# A minibinder against a CBS domain-containing protein

The target was a CBS domain-containing protein from Alphaproteobacteria, possibly a single domain of it.

Target sequence: MTDAGTIEPYMRTEFLRLHPDTVIRRAIAELLASGESAAPVVDDSGHLVGIFTQKDCFAPALQSAYYQSWPDTVARFMTAEVRTLDAHCGLIAAAEIFHGEPFRAFPVTQGGSLVGMLSRADLLAAFIAFG

Starting binder sequence: MHFDLGEYGNNTAAFMFATDTYVYFGRNKEEVTEKELQDFKRFLEEFAERAARSPEDENADDWVEFGEHLIGNAEDLIEEARRRGN

Predicted complex (target, then binder):
């Protein structure tokens, strides 16, 4: 219990990844089918270029209702200014970041590379296991 | 066209079906009847009501908002169908 001070043991390393050029309807279907609250958007070079959340699904859906067509790709509707957590981030520091942000999940990086995802639920489970 | 919310047991499936249906109706306005649109509107009302009763769903409020928005769009389509005599 006392050796679990960072998010790394609790992050998920198997998670949905989307491409910025993925057609938006398909991306929405994949995210919703996955049951995940968010998916990182990763380019062909493996670089994290955004995050696409369940909340982000509503703008293209509302636009499709207005324009009567599914618009565009993930890149148009994703959050491009991605906030990430370092894999060595402490559990309490991560909790403070979740408290101050509207996001339910964050990409986890190590050495600038995407290595995982941490959801609010993952963090809660970590605290239950820790205390 | 068949509108049974019970066939869409989770809100994500109902959301996708509702959005696809609205896009289809928009692309096929001359073929869509007022009755089909009224049936679709009823489906959307049931969806919004079910979403409102799903407190365990983190996105419940968003599902309700989406449903209510699409109900308004369906009402616009109903009015258009009436003007065409469909």
């Amino acid at each position: 219990m006392t050796d679990a001070g960072t998010i790394e043991p609790y992050m998920r390393t198997e998670f949905l990844r989307l491409h910025p050029d993925t057609v938006i309807r398909r991306a929405i279907a994949e995210l919703l089918a996955s049951g995940e609250s968010a998916a990182p958007v990763v380019d062909d070079s493996g670089h994290l270029v955004g995050i696409f959340t369940q909340k982000d699904c509503f703008a293209p859906a509302l636009q499709s209702a207005y324009y009567q067509s599914w618009p565009d790709t993930v890149a148009r509707f994703m959050t491009a200014e991605v906030r990430t957590l370092d894999a060595h981030c402490g559990l309490i520091a991560a909790a403070e970041i979740f408290h101050g942000e509207p996001f339910r999940a964050f990409p986890v990086t190590q050495g600038g590379s995407l290595v995982g995802m941490l959801s609010r639920a993952d963090l809660l489970a970590a605290f239950i296991a820790f205390g | 066209m068949h509108f049974d919310l019970g066939e869409y047991g989770n809100n994500t499936a109902a959301f996708m079906f509702a959005t696809d249906t609205y896009v289809y109706f928009g692309r096929n306005k001359e073929e869509v009847t007022e009755k089909e649109l009224q049936d679709f509107k009823r489906f959307l009302e049931e969806f919004a009501e079910r979403a409102a009763r799903s407190p365990e769903d983190e996105n419940a409020d968003d599902w309700v908002e989406f449903g209510e928005h699409l109900i308004g769009n369906a009402e616009d389509l109903i009015e258009e169908a009436r003007r065409r005599g469909n």

The structures and binding effects described here, however plausible, were predicted rather than measured.

## Around target Phe58, Arg25 and Arg104

The first step, Trp63→Phe in the binder's third helix, was computed to be favorable. The starting design could not be placed reliably on the target, whereas the variant docked with Phe63 against target Phe58. The smaller ring may have fitted where the indole was too bulky. This variant became the template, the best design so far and the basis for further mutations.

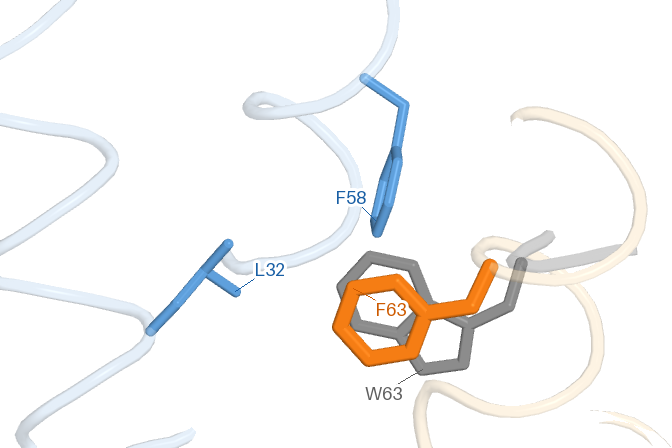
Trp63→Phe, with the old side chain in gray, the new one in orange, and target Leu32 and Phe58 in blue. Here and below, any dashes link polar atoms that lie close in one sampled model; the text counts only contacts that most of the models share.

Met16→Leu, in the binder's first helix, was computed to be strongly unfavorable. The methionine had lain against target Arg25 and Trp70, and with leucine there was no longer a credible binding mode. Since both are hydrophobic, the site probably depended on methionine's reach and flexible, unbranched shape. The template kept Met16.

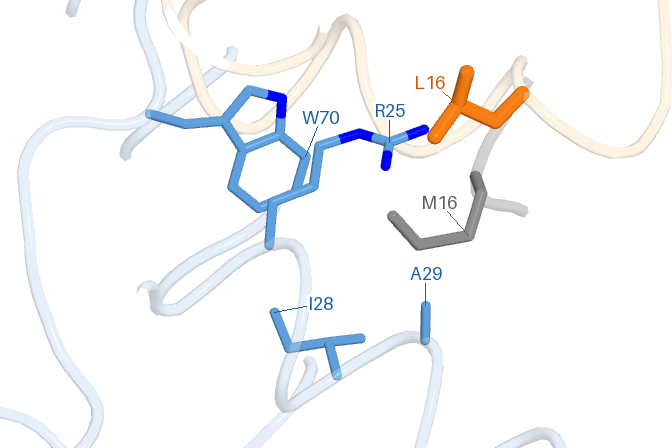
Met16→Leu overlaid on the earlier pose, with target Arg25, Ile28, Ala29 and Trp70.

In a binder loop, Glu58→Leu also drew a strongly unfavorable prediction and was dropped. The glutamate had formed a salt bridge with target Arg104, which leucine could not replace. The binder's placement became uncertain, suggesting that this charge pair helped to hold it in register.

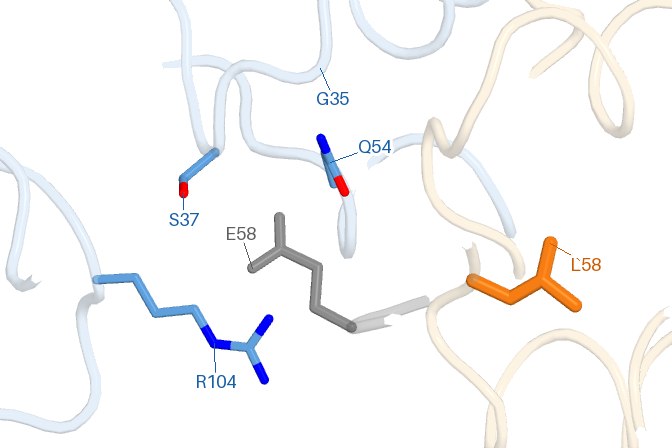
Glu58→Leu overlaid on the earlier pose, near target Gly35, Ser37, Gln54 and Arg104.

## The target's Gln68 loop and Leu32 patch

Arg27→Tyr, at the end of the binder's first helix, was computed to be highly unfavorable. The arginine had rested on target Gln68 and hydrogen-bonded to its backbone, while the tyrosine variant found no well-defined position. A rigid ring may have been hard to accommodate beside this loop, though there was no reliable structure to confirm it. Arg27 stayed.

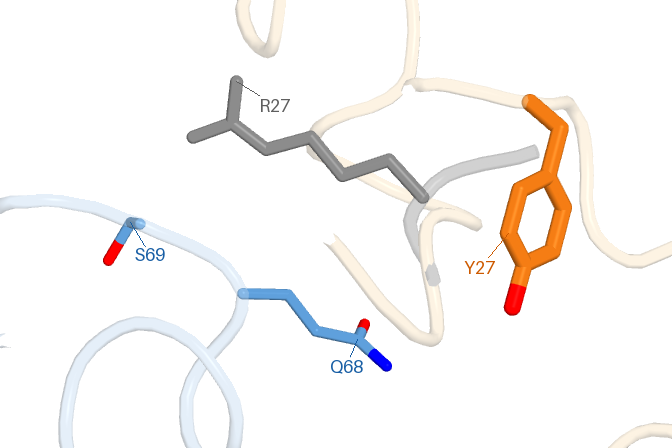
Arg27→Tyr superposed on the earlier pose, beside target Gln68 and Ser69.

Near the other end of that helix, Thr12→Phe was computed to be strongly favorable. Threonine had reached only target Leu32, but the phenyl ring also met Ile28, Leu31, Gln54 and Cys57, apparently filling a largely hydrophobic recess between target helices.

The neighbors adjusted too. Binder Phe15 moved from target Leu32 to Cys57, binder Ala13 and Phe66 picked up target Leu32 and Phe58 respectively, and binder Met16 let go of target Trp70. Phe12 joined Phe63 in the template.

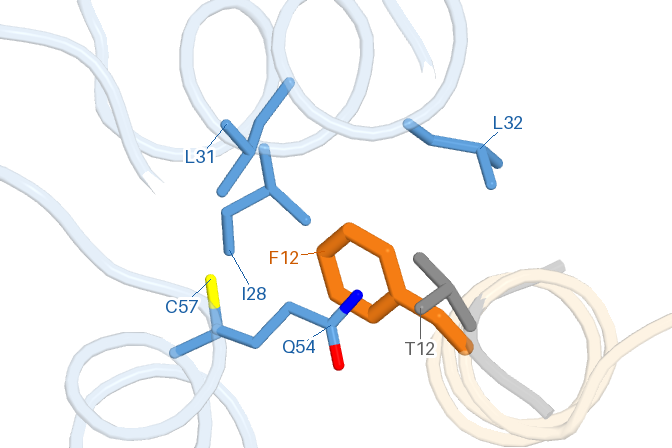
Thr12→Phe with the old binder laid onto the new pose, among target Ile28, Leu31, Leu32, Gln54 and Cys57.

Phe12→Asn, at the same position, came out as unfavorable in the calculation. Like threonine, asparagine touched only target Leu32, and binder Ala13 lost its own contact with that residue. A short polar amide presumably left the recess unfilled, and Phe12 was retained.

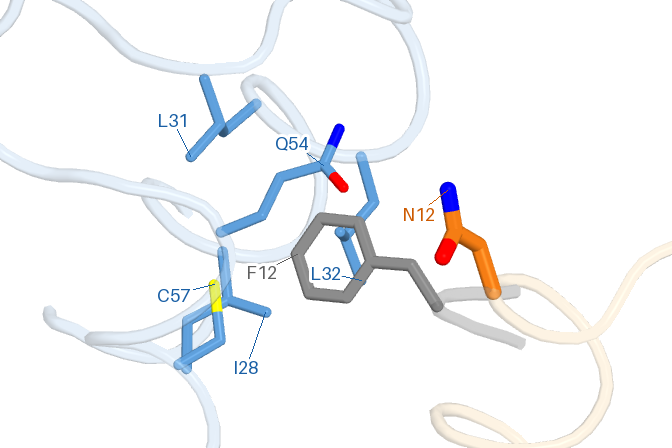
Phe12→Asn, with target Ile28, Leu31, Leu32, Gln54 and Cys57.

The charge reversal Arg27→Glu was computed to be about neutral. Arginine's hydrogen bond to the target Gln68 backbone and its packing on Ser69 disappeared, and glutamate made no lasting contact. Meanwhile, binder Tyr22 gained a hydrogen bond to the target Ala65 backbone, and binder Met16 and Val23 met target Trp70 and Ser69 respectively. Either these gains compensated or the arginine had contributed little. The template was unchanged.

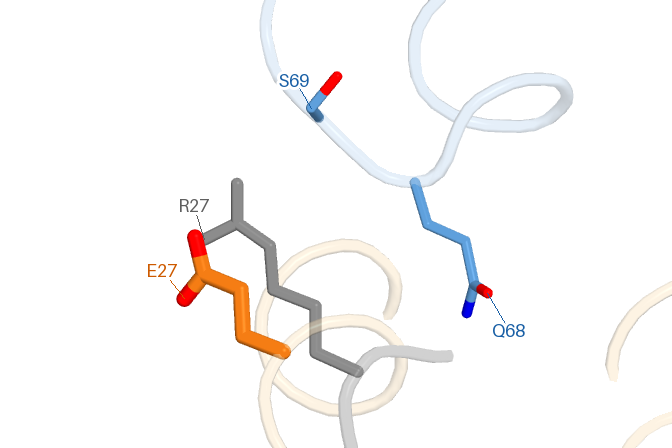
Arg27→Glu beside target Gln68 and Ser69.

## Back at target Phe58 and Arg25

The computed effect of Phe63→Met in the binder was unfavorable. Both side chains lay against target Phe58, so the contacts alone did not explain the difference. A flat, rigid ring may have made a better partner for that aromatic residue than a flexible thioether. Phe63 remained.

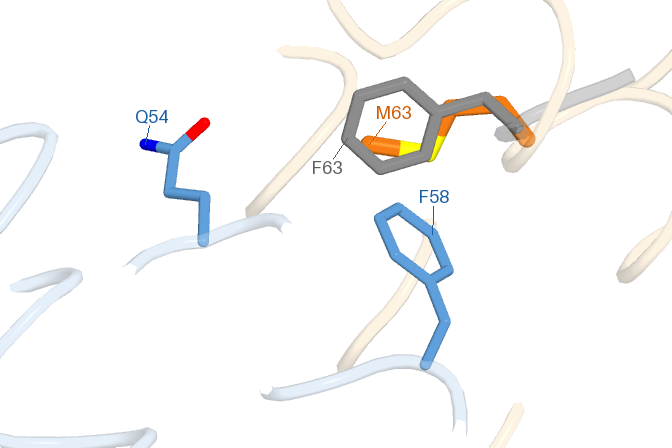
Phe63→Met next to target Gln54 and Phe58.

Asp20→Met, midway along the binder's first helix, was computed to be strongly unfavorable and was not kept. The carboxylate had made a salt bridge with target Arg25 and a hydrogen bond with Trp70, whereas methionine only grazed Arg25. Binder Ala13, Met16 and Val23 also parted from target Leu32, Arg25 and Gln68 respectively, as though the polar anchor had been seating the whole helix.

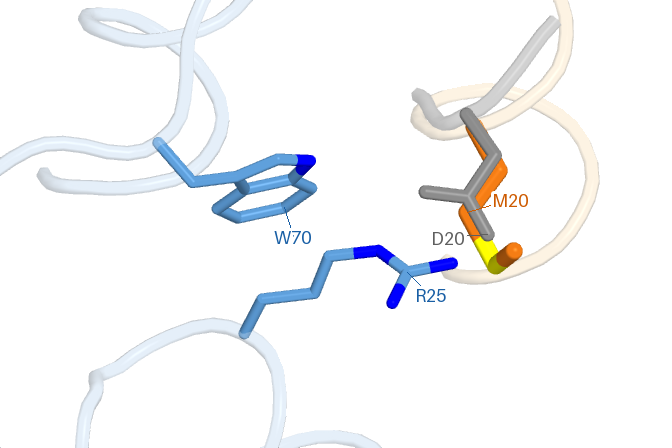
Asp20→Met with target Arg25 and Trp70.

## Along the target helix at Leu62 and Ala65

His69→Met, in the binder's third helix, made essentially no computed difference. Methionine leaned on target Leu62 as histidine had, suggesting that this contact needed no particular ring chemistry. The template kept His69.

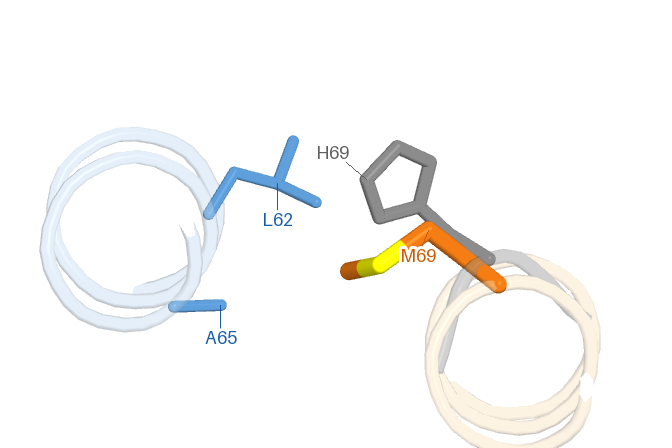
His69→Met near target Leu62 and Ala65.

In the binder's first helix, Tyr22→Trp was likewise computed to be neutral. Tryptophan preserved the packing on target Ala65 and added a hydrogen bond to its backbone, but binder Phe66 lost touch with target Phe58. Gain and loss may have canceled, and the mutation was not carried forward.

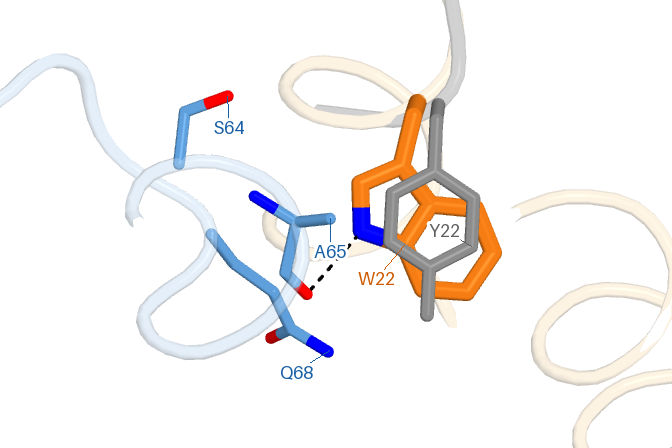
Tyr22→Trp with target Ser64, Ala65 and Gln68.

For Tyr22→Arg, the prediction was strongly unfavorable. Tyrosine had covered target Ala65, and with arginine the complex no longer had a dependable geometry. Given that tryptophan was tolerated, this small nonpolar surface seemed to prefer an aromatic face to a flexible, charged chain. Tyr22 stayed.

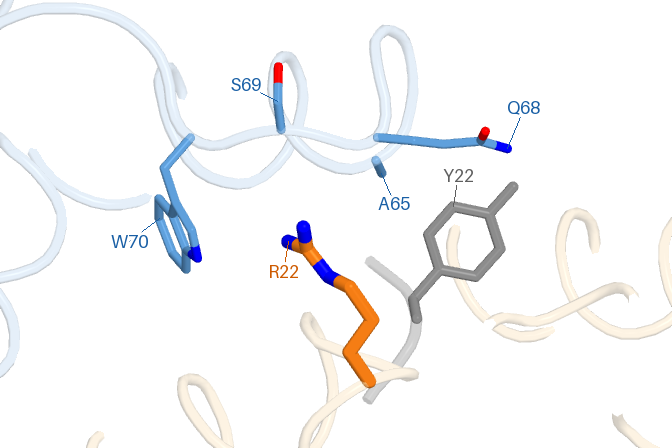
Tyr22→Arg overlaid on the earlier pose, with target Ala65, Gln68, Ser69 and Trp70.

The next step, Asn73→Met in the binder's third helix, was computed to be favorable. Asparagine had hardly reached target Ala65, while methionine settled against both Ala65 and Tyr66. Binder Arg27 also regained its packing on target Gln68. The longer, nonpolar side chain probably extended the buried surface along the target helix, and Met73 entered the template.

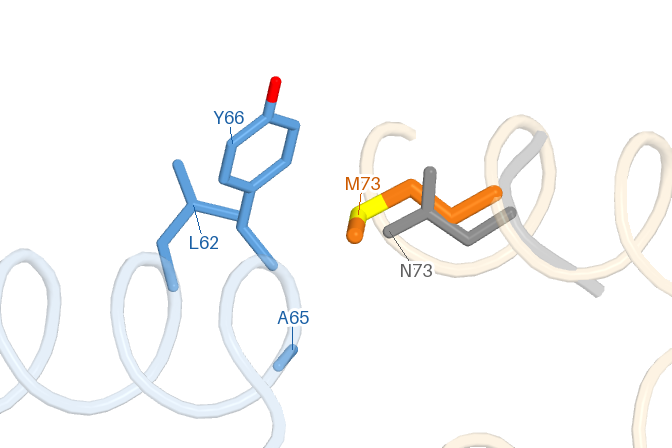
Asn73→Met with target Leu62, Ala65 and Tyr66.

## The hydrophobic center and its rim

Phe15→Tyr, in the binder's first helix, was computed to be strongly unfavorable. Phenylalanine had nestled against target Cys57, Phe58 and Ala61. With tyrosine the binder shifted, bringing the ring onto target Ala61 and Ala65 and separating binder Met73 from target Tyr66. The hydroxyl likely found neither room nor a polar partner in the original site. Phe15 was kept.

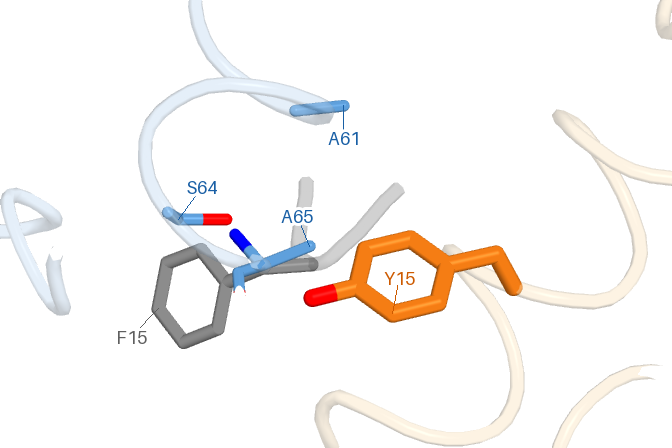
Phe15→Tyr with the old binder laid onto the new pose, near target Ala61, Ser64 and Ala65.

At the rim, the binder mutation Arg27→Thr was computed to be neutral and was not adopted. Threonine still touched target Gln68 but lacked the backbone hydrogen bond, and binder Phe63 gained a contact with target Gln54. Together with the glutamate result, this argued that the hydrogen bond was dispensable and that tyrosine's problem had been its bulky ring.

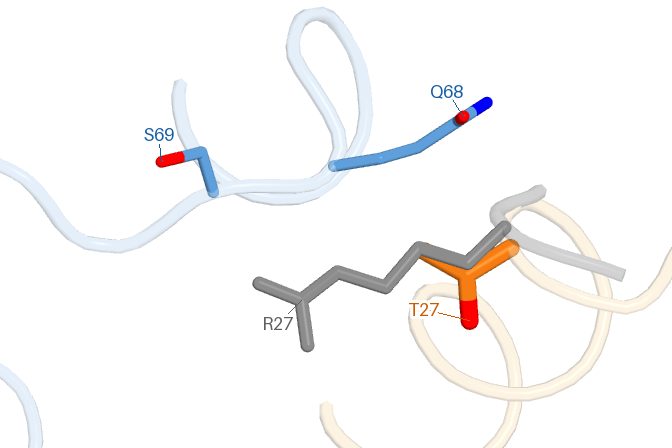
Arg27→Thr beside target Gln68 and Ser69.

Phe12→Lys gave a strongly unfavorable computed result. Of the recess the binder's ring had occupied, lysine contacted only target Leu32. Binder Phe15 replaced Ala13 against that leucine, and a backbone hydrogen bond appeared between binder Glu58 and target Arg104, but these did not offset the loss. Placing a charge on this nonpolar patch was presumably costly, and Phe12 stayed.

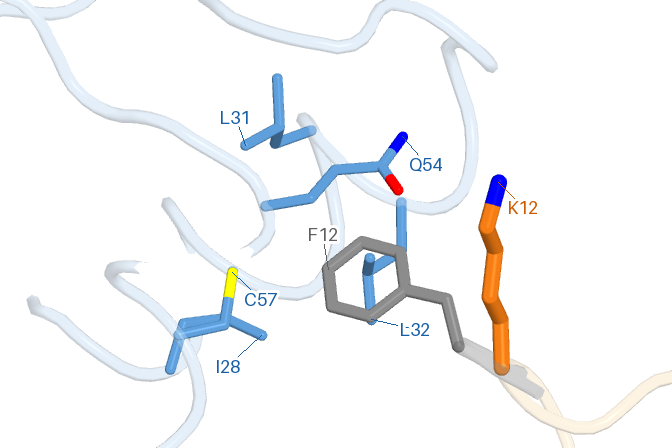
Phe12→Lys among target Ile28, Leu31, Leu32, Gln54 and Cys57.

Phe15→Leu was computed to be unfavorable and was set aside. Leucine held on to target Phe58 and Ala61 but not Cys57, and binder Phe12 traded target Ile28, Leu31 and Leu32 for Phe58. New contacts from binder Asn10 to target Leu32 and from binder Thr19 to target Ala65 did not compensate. The Phe15 ring thus seemed both to fill its own site and to keep Phe12 in place.

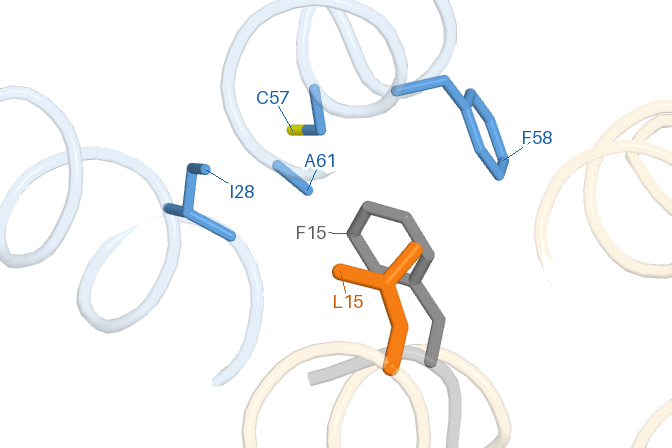
Phe15→Leu with target Ile28, Cys57, Phe58 and Ala61.

In the binder's third helix, Phe66→Glu was predicted to be strongly unfavorable. The ring had spanned target Phe58, Ala61 and Leu62, of which glutamate retained only Phe58. Binder Phe12 and Phe15 lost target Leu31 and Cys57 respectively, and binder Met16 swapped target Arg25 for Trp70. A carboxylate in the hydrophobic center apparently disturbed both contacting helices, and the template kept Phe66.

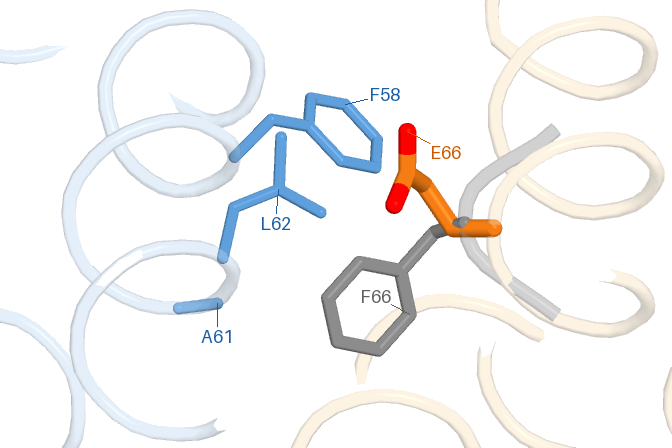
Phe66→Glu with target Phe58, Ala61 and Leu62.

Val23→Tyr, in the binder's first helix, was computed to be about neutral. Tyrosine kept valine's contacts with target Ser64 and Gln68 and reached on to Ser69 and Trp70. Binder Arg27 gained a backbone hydrogen bond with target Gln68 but stopped packing on it, and binder Ala13 lost target Leu32. The wider contact at the rim brought no net predicted benefit, so Val23 remained.

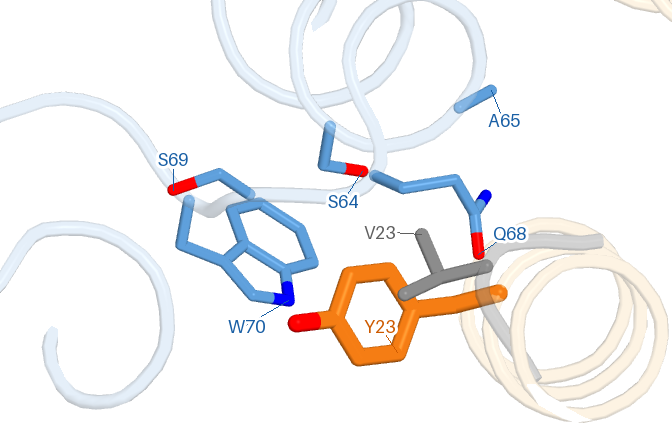
Val23→Tyr with target Ser64, Ala65, Gln68, Ser69 and Trp70.

## The whole interface

The best design was Thr12→Phe/Trp63→Phe/Asn73→Met. It was computed to be far more favorable than the start, and its interface was predicted with confidence.

Final binder sequence: MHFDLGEYGNNFAAFMFATDTYVYFGRNKEEVTEKELQDFKRFLEEFAERAARSPEDENADDFVEFGEHLIGMAEDLIEEARRRGN

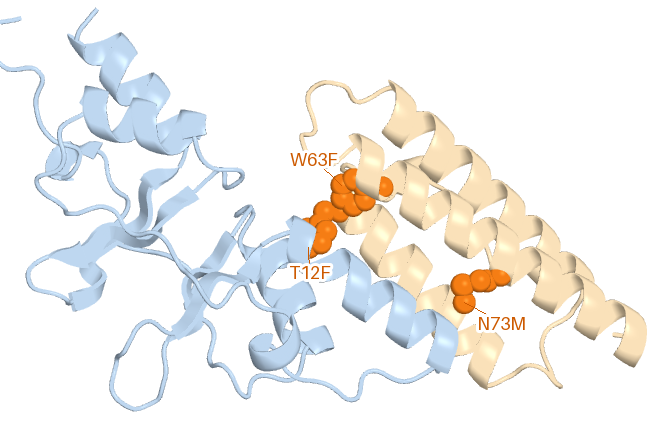
The final complex, with the target in pale blue, the binder in pale orange, and the side chains that differ from the start as orange spheres.

The predictions favored a hydrophobic center built from binder phenylalanines: Phe12 in the recess at target Ile28, Leu31 and Leu32, Phe15 on target Cys57, Phe58 and Ala61, and Phe63 and Phe66 around target Phe58. Binder methionines suited the flanks, with Met16 on the target helix running from Arg25 to Leu32 and Met73 reaching target Ala65 and Tyr66. An aromatic ring at binder position 22 covered target Ala65.

Around this center, the predictions favored acidic side chains facing the target's basic ones, pairing binder Asp20 with target Arg25 and binder Glu58 with target Arg104. Binder Asp62 also paired with target Lys55, though it was never varied. Binder positions 23, 27 and 69 tolerated some change without gain.

On the binder, the predictions argued against polar or charged residues at 12, an acid at 66, arginine at 22, tyrosine at 27, and hydrophobic replacements for the acids at 20 and 58. Shape appeared to matter as well as hydrophobicity, since even tyrosine or leucine at 15, leucine at 16, and tryptophan or methionine at 63 were computed to be unfavorable.